Interviewer: The target is a bacterial T9SS type A sorting domain-containing protein, with this sequence: MENYNELPRNYALYDNYPNTFNPTTIIHYEIPKISNVTLTIYNMNGQVVERLVNQKQEPGFYSVNWDAGNVSTGVYFYRIEADGFQQVKKMLLIK

The starting design is a nanobody, numbered sequentially along its chain: QVQLVESGGGLVQAGGSLRLSCAASGATISDFGMTWFRQAPGKEREFVAAVIVSTGRTTYLPSVKGRFTISRDNAKNTVYLQMSSLKPEDTAVYYCGGQDEDSLRSGGRYKYWGQGTQVTVSS

In silico complex, binder last:
Amino acid sequence: MENYNELPRNYALYDNYPNTFNPTTIIHYEIPKISNVTLTIYNMNGQVVERLVNQKQEPGFYSVNWDAGNVSTGVYFYRIEADGFQQVKKMLLIK
Amino acid sequence: QVQLVESGGGLVQAGGSLRLSCAASGATISDFGMTWFRQAPGKEREFVAAVIVSTGRTTYLPSVKGRFTISRDNAKNTVYLQMSSLKPEDTAVYYCGGQDEDSLRSGGRYKYWGQGTQVTVSS
């Protein structure tokens, strides 16, 4: 019997965990249909720090680790773009 | 074929404890990312806790941190979710999801899922 996996009904970007972290955190998101997905980390000045995802993805549930070992303590943002869906959330790195 | 089977769910009073198991077969999960999710009726599936099995690194949903502990037993090819201080809002079907080594390197897709185990917390 095939192992059924209920697919997401909606795009979603979730709060990262740990939200205050050192130096790694997990960012979880969901896609309901095949999409061109980018997931990008920005600093407080709006500069790109890292692109964690930049690819076409099948519908499903996704988790991506960010290791912030090479950047300084501070506030960072993560932004998903998935075709017409966009969302931004904030996280705090404390080394 | 990789199969994940959850067990250990049930009805428990608020403040109580349960231990969920996610037993894997068809592959050794020693290099997987293993994650517990939960889904309450009418709500989207929610991340609860994850472990990178090779390193033991764990990550928790803020609302369960300090109450839930994810762990692994490589000899049994199993991960656990020890839940304590349970609250009615923890009521959900709990699923384990697996990211194999390829997924961990490339986009983070959960390729493997169990069918879920029901946890009901009464007040």

How does it sit?

Designer: Its CDR3 runs along the target's Phe61, Tyr62 and Ser63, making backbone hydrogen bonds through Gly108 and Tyr110. CDR2 meets the target's Tyr17, Thr24 and Ile26, while framework aromatics cover the target's Ile26, His28 and Phe61. All these structures are models, and every effect on binding is a prediction drawn from them.

Interviewer: What does Arg57Gln + Tyr110Leu do?

Designer: Arg57 in CDR2 hydrogen-bonds to the target's Thr24. Tyr110 lies against the target's Phe61, Tyr62 and Ser63, and hydrogen-bonds to that serine. The variant ranks lower, with no reliable placement on the target. Losing the ring may matter, but the substitutions aren't separated.

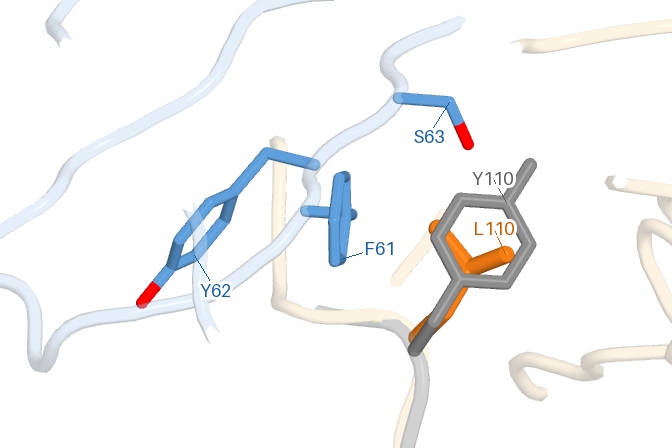
Tyr110Leu beside the target's Phe61, Tyr62 and Ser63, with the old side chain gray, the new one orange and target residues blue. Each close-up shows one of several predicted models, with close polar atoms joined by dashes; the text goes by what most predictions agree on, which may be fewer bonds.

Interviewer: And Gly108Leu?

Designer: Gly108 pairs its backbone with that of the target's Ser63. Computed binding goes down, and the pose becomes uncertain. Such close backbones probably leave little room for a side chain.

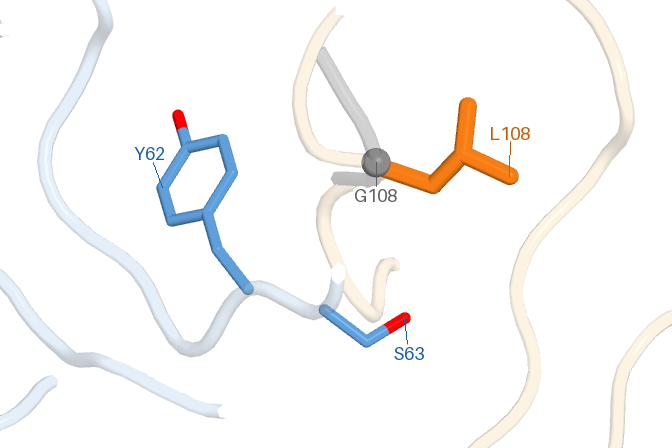
Gly108Leu near the target's Tyr62 and Ser63.

Interviewer: What about its neighbor, with Gly107Val?

Designer: Gly107 makes a backbone hydrogen bond to the target's Gln57. Valine is predicted to bind worse, and no dependable pose emerges. Glycine can adopt backbone angles that valine resists, which this loop may need.

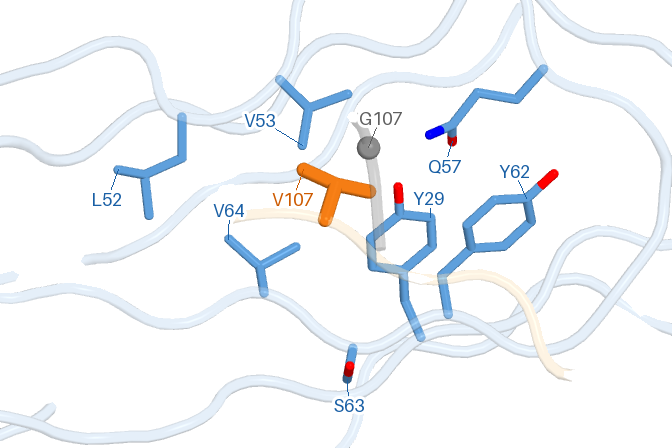
Gly107Val among the target's Tyr29, Val53, Gln57 and Tyr62.

Interviewer: How does Arg57Glu + Arg109Ala fare?

Designer: Arg57 bonds to the target's Thr24, and Arg109 in CDR3 rests on the target's Tyr62. The pair is predicted to be very damaging, leaving the binding mode unresolved. Alanine would cover less of the tyrosine, though the charge reversal could also contribute.

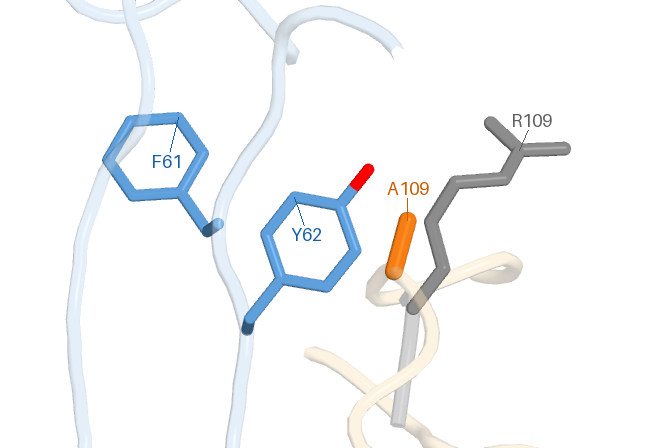
Arg109Ala beside the target's Phe61 and Tyr62.

Interviewer: And Gly107Ile?

Designer: This replaces the glycine bonded to the target's Gln57 again. It ranks lower, without a trustworthy pose. Isoleucine branches next to the backbone as valine does, so the same strain or crowding may apply.

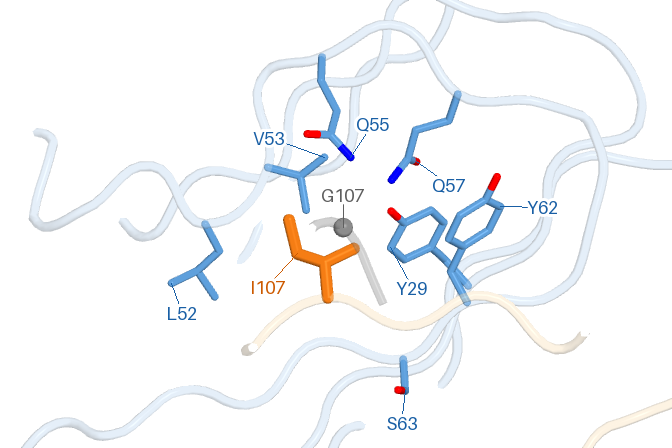
Gly107Ile among the target's Tyr29, Val53, Gln55, Gln57 and Tyr62.

Interviewer: What happens with Tyr110His?

Designer: Tyr110 spans the target's Phe61 to Ser63. Computed binding goes down sharply, and the nanobody has no settled position. Histidine is smaller and more polar, so I infer that an aromatic ring alone is not enough.

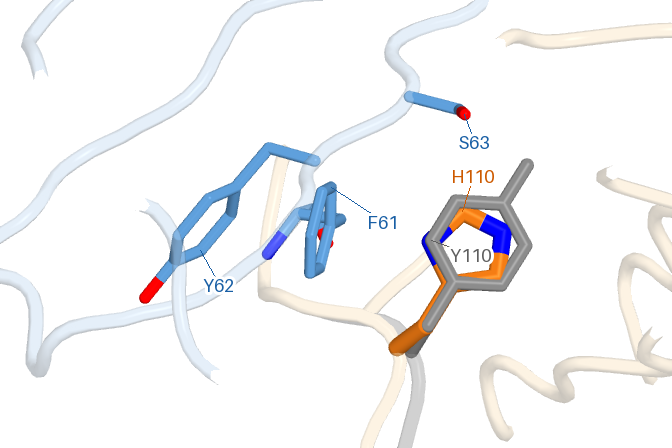
Tyr110His against the target's Phe61, Tyr62 and Ser63.

Interviewer: Take Arg57Lys + Ser106Ile + Tyr110Phe.

Designer: Arg57 and Tyr110 bond to the target's Thr24 and Ser63 respectively, while Ser106 in CDR3 only grazes the target's Gln55. Together the substitutions are predicted to diminish binding. Phenylalanine lacks tyrosine's hydroxyl, but with three changes and an uncertain pose, the cause stays open.

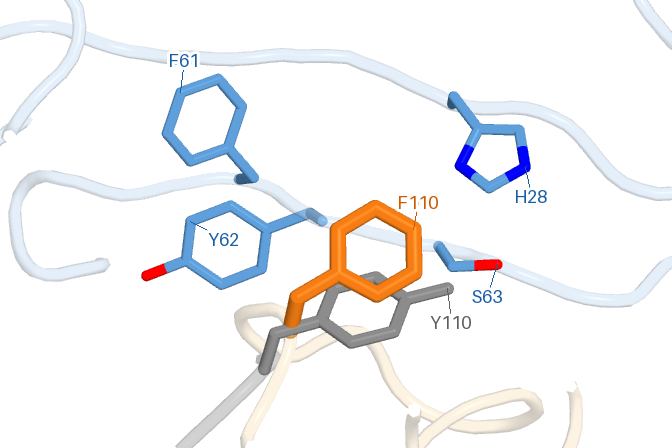
Tyr110Phe near the target's His28, Phe61, Tyr62 and Ser63.

Interviewer: And Arg109Asp + Tyr110Phe?

Designer: These adjacent residues cover the target's Phe61 to Ser63. The variant ranks much lower and cannot be placed reliably. Aspartate is short and would bring negative charge near the target's Glu58, perhaps compounding the loss of the hydroxyl.

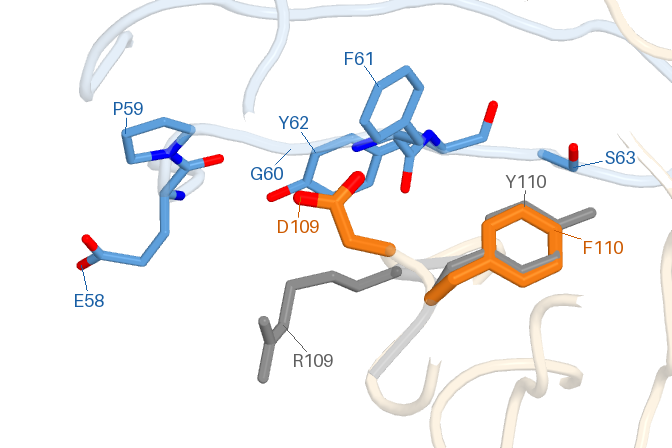
Tyr110Phe + Arg109Asp laid onto the earlier design's pose, beside the target's Glu58 to Ser63.

Interviewer: What does Arg109Val do?

Designer: It replaces the long side chain lying on the target's Tyr62. The substitution is predicted to be damaging, and the pose is doubtful. Valine may be too short to cover that ring.

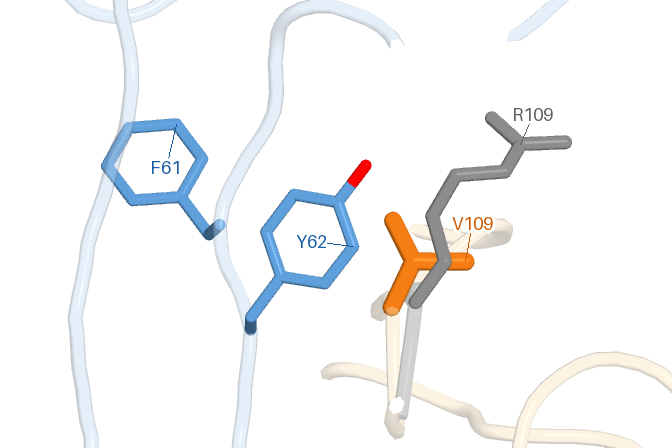
Arg109Val beside the target's Phe61 and Tyr62.

Interviewer: And Arg109Leu?

Designer: The same contact with the target's Tyr62 is at stake. Computed binding goes up, making this the best design so far. Leucine touches the target's Glu58, Gly60 and Tyr62, although the binder's Gly107 loses its bond to the target's Gln57. Leucine reaches farther than valine, suggesting that nonpolar reach matters here and positive charge is optional.

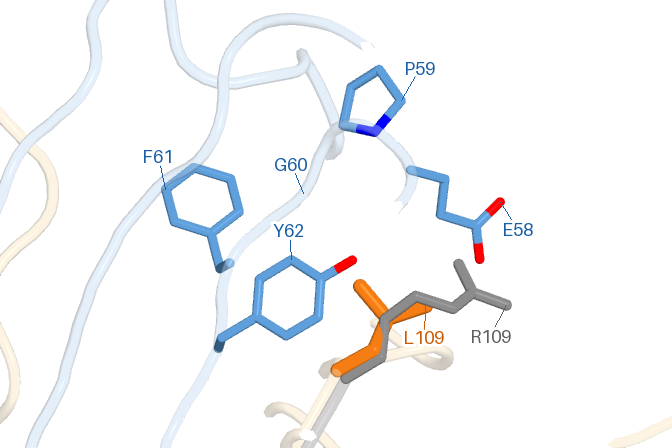
Arg109Leu beside the target's Glu58, Gly60 and Tyr62.

Interviewer: With Leu109 carried forward, what about Gly108Ala?

Designer: Gly108 still pairs with the target's Ser63. Alanine is predicted to bind far worse. That backbone bond survives, but the binder's Gly107 loses a bond it has formed with the target's Tyr29, and the binder's Arg45 leaves the target's Phe61. Other contacts appear, so the size of the drop isn't well explained. Even a methyl group may disturb the loop's fit.

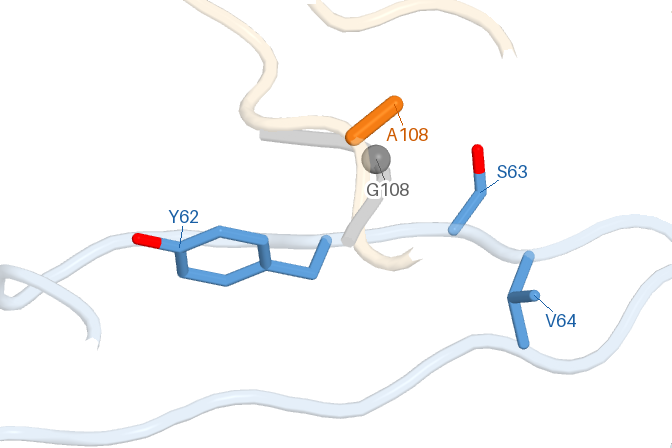
Gly108Ala near the target's Tyr62, Ser63 and Val64.

Interviewer: How about Ser54Arg + Gly107Lys + Tyr110Pro?

Designer: Ser54 in CDR2 brushes the target's Asn65, Gly107 bonds to the target's Tyr29, and Tyr110 pairs with the target's Phe61. This ranks far lower, with no credible pose. Proline lacks the backbone hydrogen used in strand pairing and lysine adds bulk, but neither is isolated.

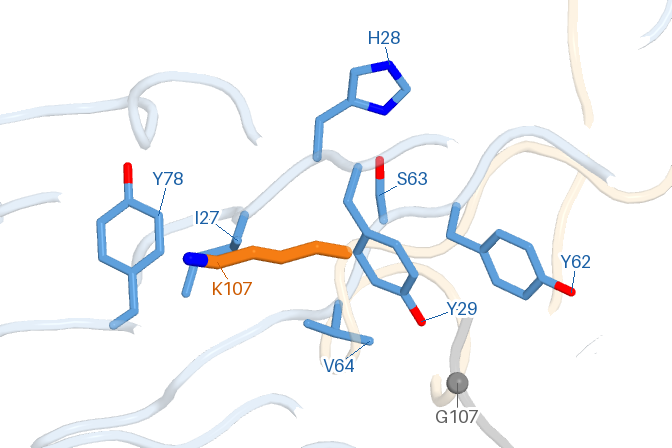
Gly107Lys laid onto the earlier design's pose, near the target's His28, Tyr29, Tyr62 and Val64.

Interviewer: And Ala50Tyr + Gly107Ala + Leu109Gly?

Designer: Ala50 in CDR2 lightly contacts the target's Ile26, Gly107 bonds to the target's Tyr29, and Leu109 covers the target's Glu58, Gly60 and Tyr62. Computed binding goes down steeply, and the placement is unclear. Crowding at the first two sites or lost coverage at the third could be responsible.

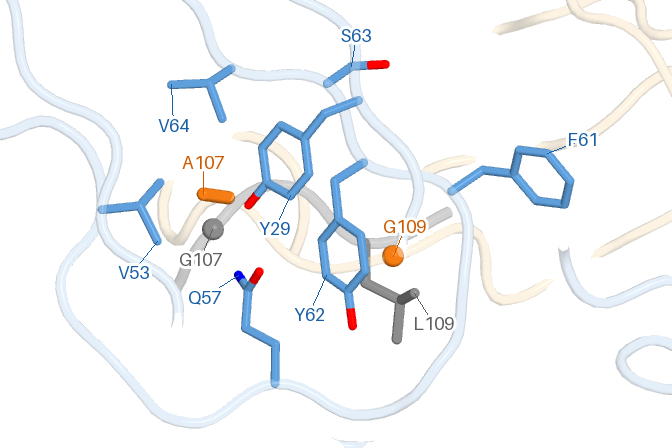
Gly107Ala + Leu109Gly near the target's Tyr29, Gln57, Phe61 and Tyr62.

Interviewer: What comes of Arg57Gln + Thr59Trp?

Designer: In the best design so far, Arg57 merely skims the target's Asn22, and Thr59 in CDR2 rests on the target's Ile26. The pair is predicted to boost binding and is kept. The binder's Gln57 hydrogen-bonds to the target's Thr24, and Trp59 lies against the target's Ile26 and Asn65. In CDR3, Ser106 and Gly107 gain bonds to the target's Gln55 and Gln57 respectively. A well-placed amide and a broad ring plausibly fit this face better, though they share the credit.

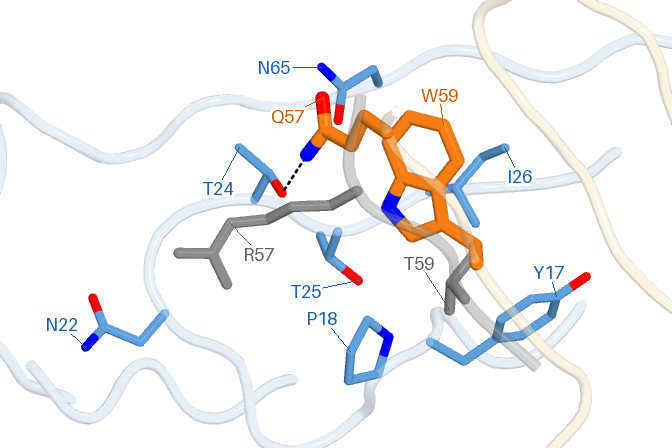
Thr59Trp + Arg57Gln near the target's Tyr17, Thr24, Ile26 and Asn65.

Interviewer: From there, what does Gln57Asn + Trp59Val + Gly108Ile do?

Designer: It alters the contacts with the target's Thr24, Ile26 and Asn65, along with the glycine paired to the target's Ser63. The variant is predicted to bind much worse, and its pose is unreliable. Both CDR2 side chains shrink, but earlier results suggest that replacing Gly108 could be damaging by itself.

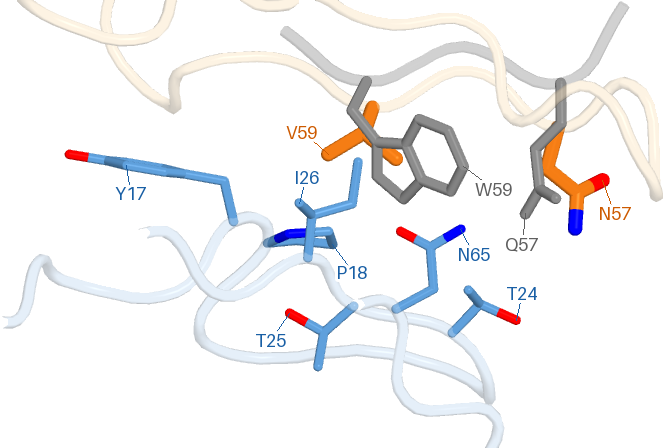
Trp59Val + Gln57Asn near the target's Tyr17, Thr24, Ile26 and Asn65.

Interviewer: And Ser106Arg + Leu109Asn?

Designer: Ser106 now bonds to the target's Gln55, and Leu109 sits on the target's Tyr62. The combination ranks much lower, with no well-defined pose. A short, polar asparagine probably covers tyrosine poorly, and arginine may not fit in the serine's place.

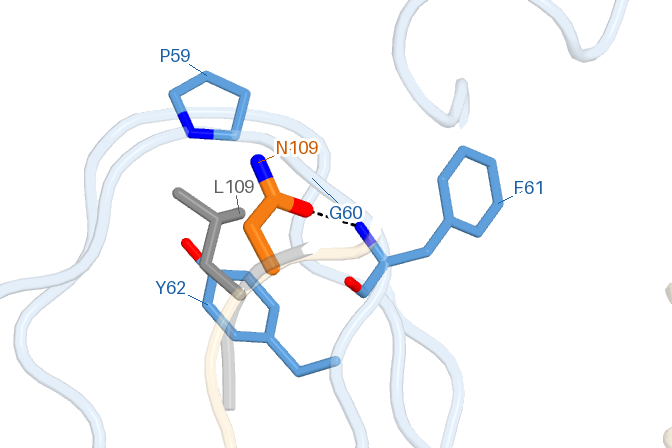
Leu109Asn beside the target's Gly60, Phe61 and Tyr62.

Interviewer: What about Met34Ile + Gln99Leu + Leu109Arg?

Designer: Met34 in CDR1 has no consistent target contact, Gln99 in CDR3 bonds to the backbone of the target's Ser63, and Leu109 touches the target's Tyr62. The set is predicted to be strongly advantageous and becomes the best design so far.

The pose shifts. Ile34 still makes no consistent contact, Leu99 only brushes the target's Ser63, and the restored Arg109 lies on the target's Gly60 and Tyr62. In the framework, Phe37 gains the target's Phe61, and Glu44 gains the target's Arg9 and Asn10. The binder loses contacts from Phe47 to the target's Tyr17, Ser106 to Gln55, and Gly107 to Tyr29. The substituted residues' own contacts hardly explain the gain. They may reseat the nanobody, but none can be credited alone.

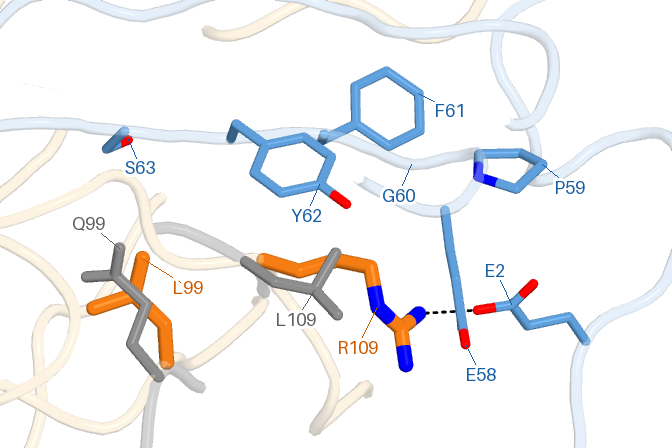
Leu109Arg + Gln99Leu near the target's Glu58, Gly60, Tyr62 and Ser63.

Interviewer: On that background, what does Trp59Asn do?

Designer: Trp59 now spreads across the target's Tyr14, Tyr17, Ile26 and His28, and bonds to the backbone of the target's Asp15. Computed binding goes down. Asparagine still touches the target's Tyr17 and Ile26, bonding to their backbones and to His28, and the binder's Arg109 gains a salt bridge to the target's Glu58. However, the target's Tyr14 is no longer reached from this position, and the binder's Arg45, Phe47 and Gln57 each lose a contact. The new polar bonds apparently cannot replace the broad ring.

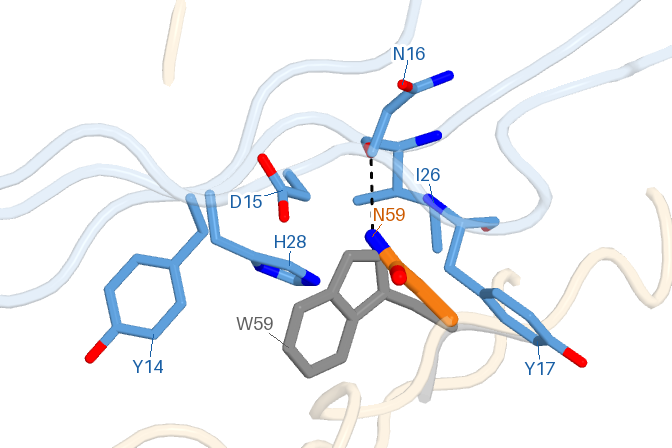
Trp59Asn among the target's Tyr14, Asp15, Tyr17, Ile26 and His28.

Interviewer: Which design is best overall?

Designer: The one carrying Met34Ile + Arg57Gln + Thr59Trp + Gln99Leu, with Arg109 as at the start. It ranks far higher than the starting design, and its interface is modeled with confidence.

Its sequence is: QVQLVESGGGLVQAGGSLRLSCAASGATISDFGITWFRQAPGKEREFVAAVIVSTGQTWYLPSVKGRFTISRDNAKNTVYLQMSSLKPEDTAVYYCGGLDEDSLRSGGRYKYWGQGTQVTVSS

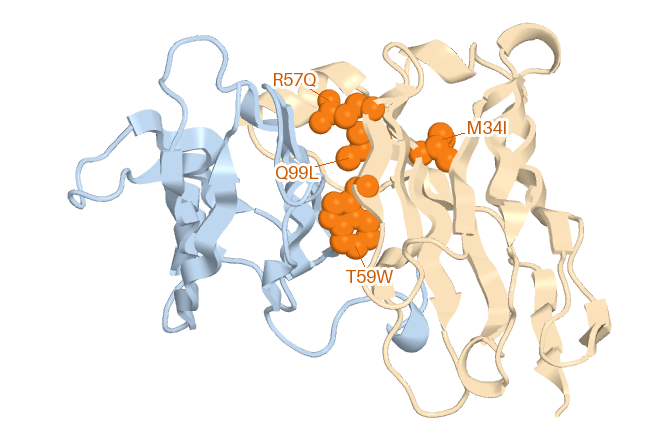
The whole final complex, with the target pale blue, the binder pale orange and side chains that differ from the start as orange spheres.

Interviewer: So what does this target want from a binder?

Designer: The predictions favor a CDR3 fitted closely along the target's Phe61 to Ser63. That means glycine at binder positions 107 and 108, tyrosine at 110, and a long side chain at 109, leucine or arginine, over the target's Tyr62.

In CDR2, they favor tryptophan at 59 across the target's Tyr14, Tyr17, Ile26 and His28, accompanied by glutamine at 57 bonding to the target's Thr24 and Asn65. The binder's framework adds Phe37, Phe47 and Trp113 around the target's Phe61, plus a salt bridge from Arg45 to the target's Glu6. Ile34 and Leu99 in the binder are supported only as part of a combination.

They argue against any added side chain at 107 or 108, short residues at 109, replacing Tyr110, and trading Trp59 for a small polar residue, even one that makes more hydrogen bonds.